Scientist: The target is a peptidylprolyl isomerase from Verrucomicrobiota, possibly just one domain of it: MARPPLPARLVLPWLALLLAAPVQAADPGLPDGLYAEFGTPRGTIVCELHHHKAPLTVASFVGLAEGKLGPAPRRPYFDGLTFHRVVPDFVIQGGDPTGTGDGGPGYTFPDEFVPGLRHEAAGILSMANKGPDTNGSQFFLTLRETNRLNYLHSVFGRVVRGLEVLPKIQRGDKMTVKILRLGAAARAFRADEGTVKELAARTRKYTALPEPGPAAHFDDPSKVLPLEPPRARYFNFKLANFERTTGRRILARIHPKSPTAAEDAQPGAFMRSLAEKLGTARDGALAVYFVDDDSWRIWVGDTLTSQFAGKPGTAAELTKSGAIHDVKEALLEAAQARGNADFKQQQETLAAAKQPPPPPGQRVKLQADAVLDSLIFKLEPR

The starting minibinder is: MRELIRELEEFLEKRPKLHRWLEEEFFDSDFGDFGPSENSPLFKIILRIYLSFFFGIFGRRRRKA

A model of the two together, with the target as the first chain:
């Protein structure tokens, strides 16, 4: 007598459930990848997560969103949190369980800077922080280009749907975050505590000098730049972060006095001599602002001149042809013009608000933002 | 304190260019977000601007009608 097919009836529902288990969030028109779907009162925002390029940052974010990380009892961490900081035409920021800007998930992890992942448009997903290697759970989405944040904040994603929702977000709007795992690689991506610890252990930490100075990446000995906030410190962090990421050293100085005619008797003699003293004459770059003549100069190390010029050749050949000079002049002209335009906009904004003009040195600070970001763009590994 | 913070937030919401300038300049600072801390340098700057706009405290000039 055949046994009752009870296991077959139970297996059929179980097998059908397993075979018919919903493929999570296969949205028509999204390619295979890892995504964060933000539900908000203003609409849905979908971000692609750069899990191949920024696996540490993405693992922390995904692990929090899926309830695999964070304080006990673990739950989908971002669900019910707010966009607690909303700044028109700049950023929207969330991911703080306290809603004050001071909260985090009970751990921090190192910065993960990736050449080519830039704050170059609206819809960039990046980590908020309080200085080097202090990533917690707070993140922001850009509302515009803000490349001055490059090598200060870890970019880990971008908006692929719902870009028009971003400017509608209001302070205090609640969010939900659902992770969409499309394709085998995304489904296999690990975002648990062990994975984050392993990835963090393999990440270069900040070990450079934390403050500006003669041995640091940035120095402003006469304190020409604004001190509130301390701008030289953040330029120092940016340049040190570029080096720990790429192995390429860019140094910068606010220098009180331009060279005398004797010190600069040959074209570029002063800058070469200074680059030699600082160790960037062959392998690196140097940017200097001269206070007394209101000018910038740059030195590009011999091994970097072909990349900087965008042309094949030795440093000697590219110097003799004028190719290095032409690129330096174009870079500095554009960067100074950008800094001056930004300064003019700040003057107008403060005047319209009946406030004092920008502090002394603010124009130089805005030029430095543009000069240093332009050098970084030229010297990032290809 | 919460009532004052709410008033400062509302003041900035009506002045988006000023709001952006303030937040952009302090975004990477150890001073933190604009929030309830009366010791925050950003809070103190916002409060100074608010007072100068409505009460003329820092200028000691004739108030405009």

All structures and outcomes here are computed predictions, untested by experiment.

The first mutant makes D30E and K64S in the binder. Loop residue D30 forms a salt bridge with target R233, while K64 has no lasting contact. Is the effect on affinity enhancing, neutral or detrimental?

Colleague: Neutral, by prediction, so the starting sequence remains the working design. E30 keeps the salt bridge, probably because the charge is unchanged, and adds a backbone hydrogen bond to target Y234. S64 stays off the interface.

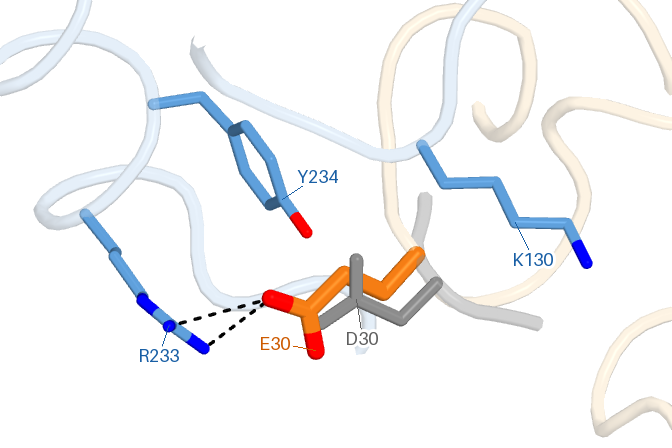
D30E near target K130, R233 and Y234, with the old side chain gray, the new one orange and target residues blue. These views use one predicted model apiece and draw its polar contacts as dashes; only those that persist from model to model count as bonds in the text.

Scientist: Binder E9, in the first helix, pairs with target R171, and loop residue F31 rests against target P229. Any binding benefit from E9Y with F31S?

Colleague: Yes, a predicted benefit, and this becomes the working design. Y9 still touches R171, without the salt bridge. S31 sits against target A128 and hydrogen-bonds with target R85 and the N129 backbone. A small polar residue may let the loop settle there, though neither edit is tried alone.

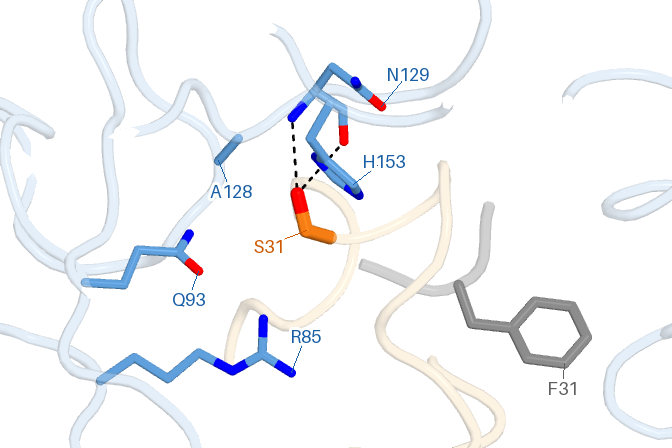
F31S near target R85, Q93, A128 and N129, with the old binder overlaid on the new pose.

Scientist: Next come S29Y and E38P, both in the binder's loop. S29 touches target Y234 and shares a backbone hydrogen bond with target G131; E38 has no stable partner. Does this mutant gain or lose affinity?

Colleague: Neither; predicted affinity is conserved, and we keep the working design. Y29 retains those contacts and spreads over target P132, L152 and F237, while P38 makes none. Binder D30 loses a hydrogen bond to Y234, which may offset the extra packing.

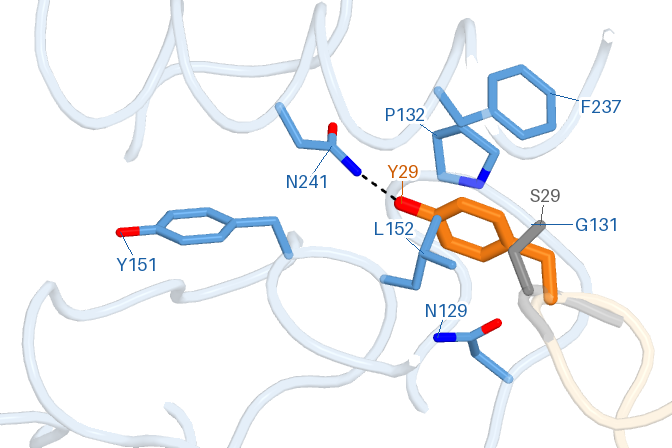
S29Y among target G131, P132, L152 and F237.

Scientist: How would you describe the impact of pairing S29Y with F26Y? Binder F26, ending the second helix, lies against target E228 and P229.

Colleague: Negligible, the predictions suggest, so neither edit is kept. Y26 has the same neighbors, suggesting its hydroxyl adds little. This time Y29 contacts only target Y234.

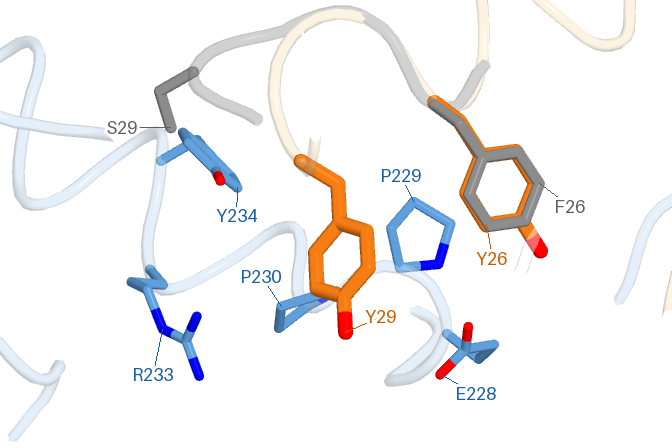
S29Y and F26Y near target E228, P229 and Y234, with the old binder overlaid on the new pose.

Scientist: In the binder's second helix, E23 forms a salt bridge with target R85 and touches V87. In the loop, D33 meets target K130 and P36 meets target T100. How would you classify E23A, D33G and P36H together?

Colleague: As enhancing predicted affinity, and all three carry forward. A23 nestles against target V87 and F90, G33 only grazes R85, and H36 reaches target D102. Alanine plausibly suits that greasy patch and stabilizes the helix, but the credit can't be divided.

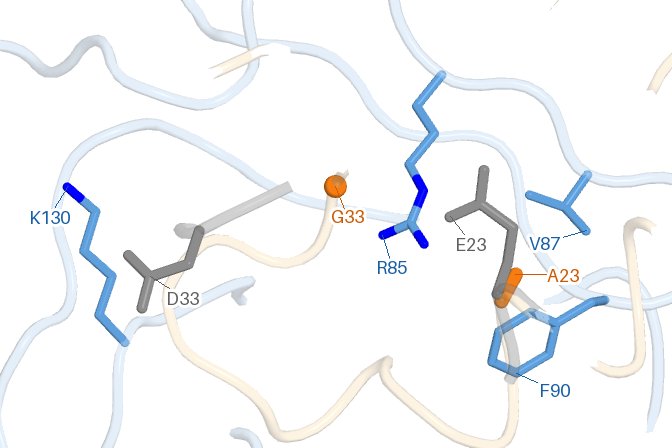
E23A and D33G near target R85, V87, F90 and K130.

Scientist: Any benefit from W21L, S29Y and F53Y? Binder W21, in the second helix, touches target L350 and hydrogen-bonds to Q346. S29 now just brushes target P229 and Y234, and F53, in the third helix, has no regular contact.

Colleague: Yes, binding is predicted to improve, giving a new working design. L21 loses the hydrogen bond but fits against target Q346, T349 and L350, and Y53 skims target A353. Y29 settles into a pocket including target F113, P132, L152, Y234 and F237, with hydrogen bonds to D111, N241 and R244. Tyrosine seems suited to that mix of oily and polar groups. Still, the earlier S29Y mutants gain nothing, so any benefit probably depends on the accompanying or inherited edits.

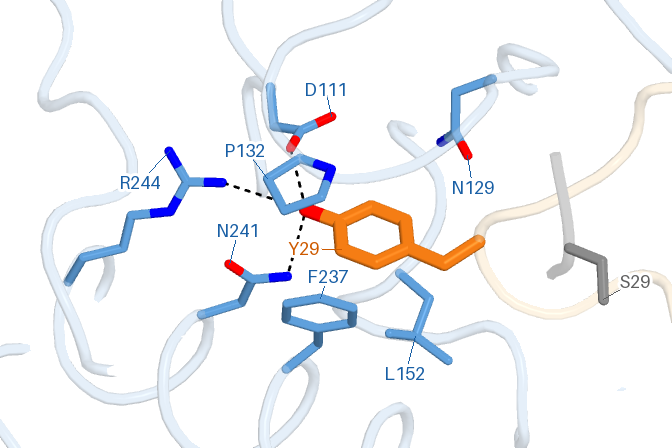
S29Y among target D111, L152, F237, N241 and R244, with the old binder overlaid on the new pose.

Scientist: Binder loop residues F34 and S37 have no consistent target partners. Does F34G with S37D gain or lose affinity?

Colleague: It loses affinity in the model, and is dropped. G34 only grazes target T100 and G101, and D37 finds no partner. Binder F27 loses its backbone hydrogen bond to target H153, and Y29 its bond to target D111. Glycine may loosen the loop, though that is inference.

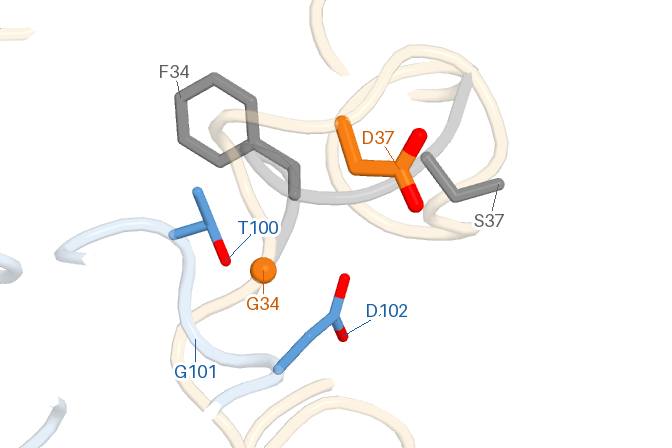
F34G and S37D near target T100, G101 and D102.

Scientist: What is the impact of E13D, D30S and N39D? Binder E13, in the first helix, pairs with target R171. D30 lightly touches target N129, K130 and Y234, and loop residue N39 has no settled contact.

Colleague: Negative for binding, by prediction, so the working design stands. D13 keeps the salt bridge, S30 hydrogen-bonds to target R85, and D39 remains unengaged. However, binder D28 loses its salt bridge to target R148 and its contact with L152, which may outweigh the new bonding.

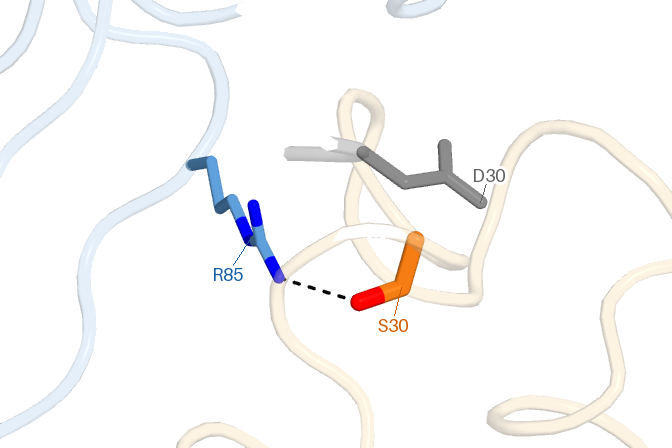
D30S beside target R85, with the old binder overlaid on the new pose.

Scientist: Now L18M, E24P and F26Y, all in the binder's second helix. L18 touches target A353, E24 meets target F90 and makes a backbone hydrogen bond to R148, and F26 still lies against target E228 and P229. Enhancing, neutral or detrimental?

Colleague: Strongly detrimental, as computed, and we discard it. The mutant has no reliable bound arrangement, so new contacts can't be read. Proline is the likeliest culprit, since it lacks the backbone NH a helix needs, but it isn't tested separately.

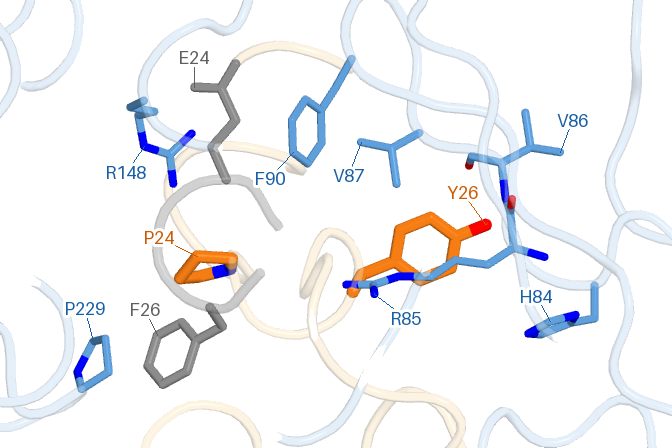
F26Y and E24P near target R85, F90, R148 and P229, with the mutant overlaid on the earlier pose.

Scientist: Any benefit from F26E, Y29S and D30G? These replace the binder's ring beside target P229, its pocket tyrosine, and the aspartate skimming target K130.

Colleague: None. The set is a predicted liability and isn't kept. The binder shifts: E26 pairs with target R85, S29 touches only target P229, and G30 makes glancing contacts. Binder F27 also loses touch with R85. A new salt bridge apparently can't make up for the lost aromatic packing.

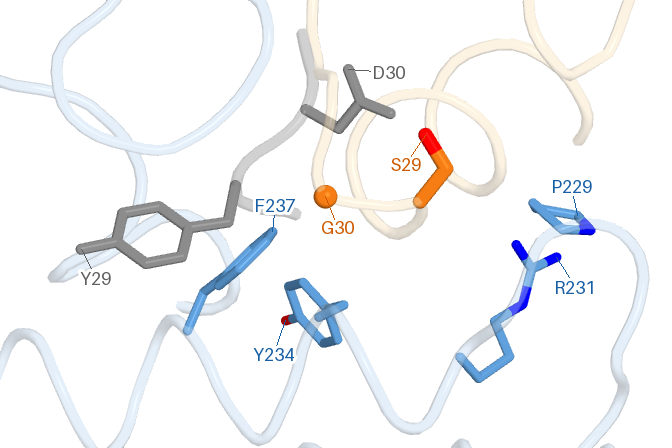
Y29S and D30G near target P229, Y234 and F237, with the old binder overlaid on the new pose.

Scientist: Binder K17, in the second helix, just reaches target T349, and L42, in the third, just reaches target R85. Does K17D with L42Y gain or lose affinity?

Colleague: It loses predicted affinity, so we leave both out. The new residues make the same faint contacts, which don't explain the result. Nearby, binder H19 and R20 lose their packing against target P88 and R144, respectively.

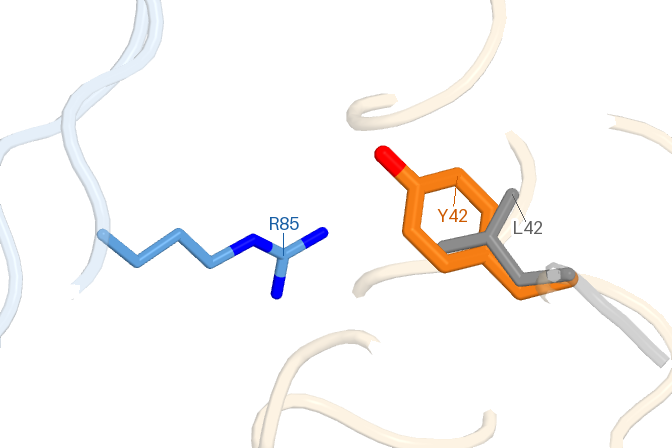
L42Y beside target R85.

Scientist: How do P16K, F26Y and S31M affect binding? Binder P16 starts the second helix against target P88, F26 meets target E228 and P229, and S31 hydrogen-bonds with target R85, Q93 and N129.

Colleague: Negatively, the model suggests, and the working design is unchanged. K16 still touches P88, while Y26 keeps only P229. M31 adds contact with target K130 and Q138 but gives up the hydrogen bonds to N129. Those bonds may matter more than bulk, though the other edits could contribute.

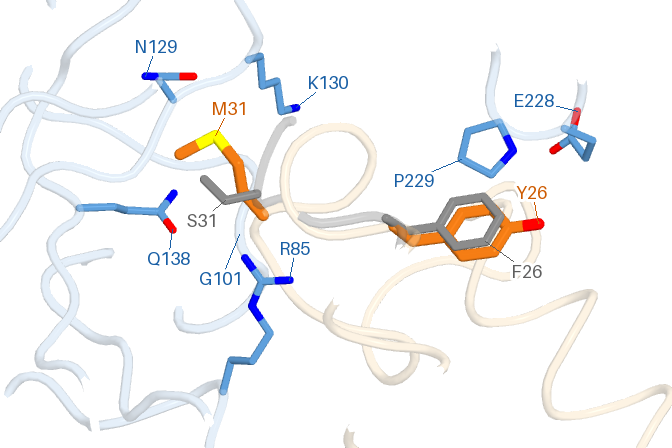
S31M and F26Y near target R85, N129, K130, Q138 and P229.

Scientist: And how would you classify E13D with D30S, leaving N39 alone? Again, E13 pairs with target R171 and D30 brushes target N129, K130 and Y234.

Colleague: Detrimental to predicted affinity and not kept, so the earlier loss doesn't require N39D. D13 holds its salt bridge, and S30 only grazes N129 and Y234. Binder D28 again loses its salt bridge to target R148, a possible shared cause.

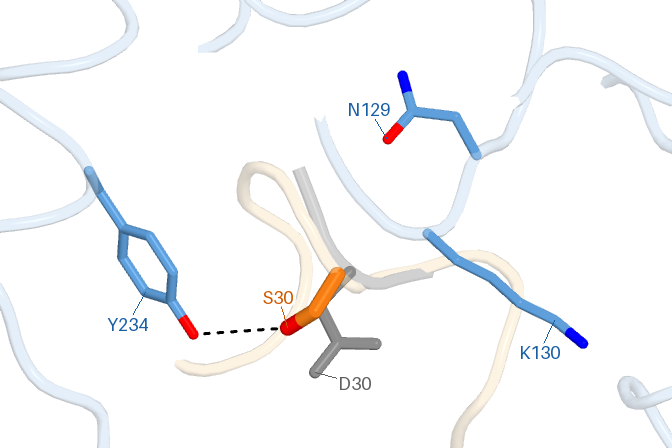
D30S near target N129, K130 and Y234.

Scientist: Which design comes out best?

Colleague: The one carrying E9Y, W21L, E23A, S29Y, F31S, D33G, P36H and F53Y. It has a confidently modelled interface and is predicted to bind far better than the start: MRELIRELYEFLEKRPKLHRLLAEEFFDYDSGGFGHSENSPLFKIILRIYLSYFFGIFGRRRRKA

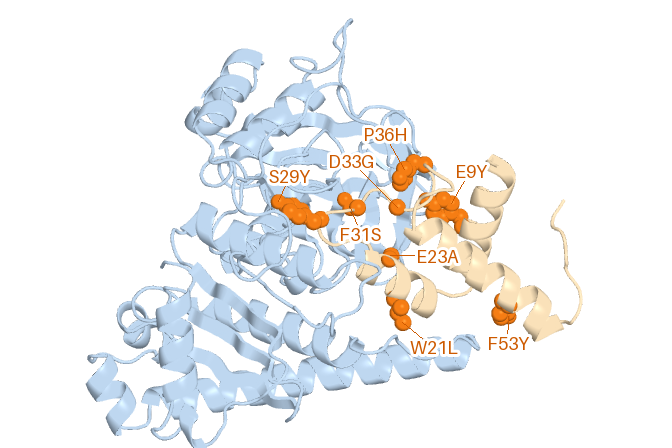
The final complex, with the target pale blue, the binder pale orange and changed side chains as orange spheres.

Scientist: What does this target want from a binder?

Colleague: The predictions favor an interface carried by the second helix and the following loop. Binder F27, never varied, supplies an aromatic ring among target F90, V91, F140 and L149. Tyrosine at 29 can fill the neighboring pocket and reach its polar groups, and small, polar S31 bonds to target N129.

Along the helix, they favor nonpolar L21 against target L350, compact A23 against target V87 and F90, and a ring at 26 beside target P229. Acidic E13, E25 and D28 meet target R171, K365 and R148, respectively.

Judging from edits made in combination, avoid proline at 24, bulk at 31, glycine at 34, stripping the rings from 26 and 29, and pairing E13D with D30S or K17D with L42Y.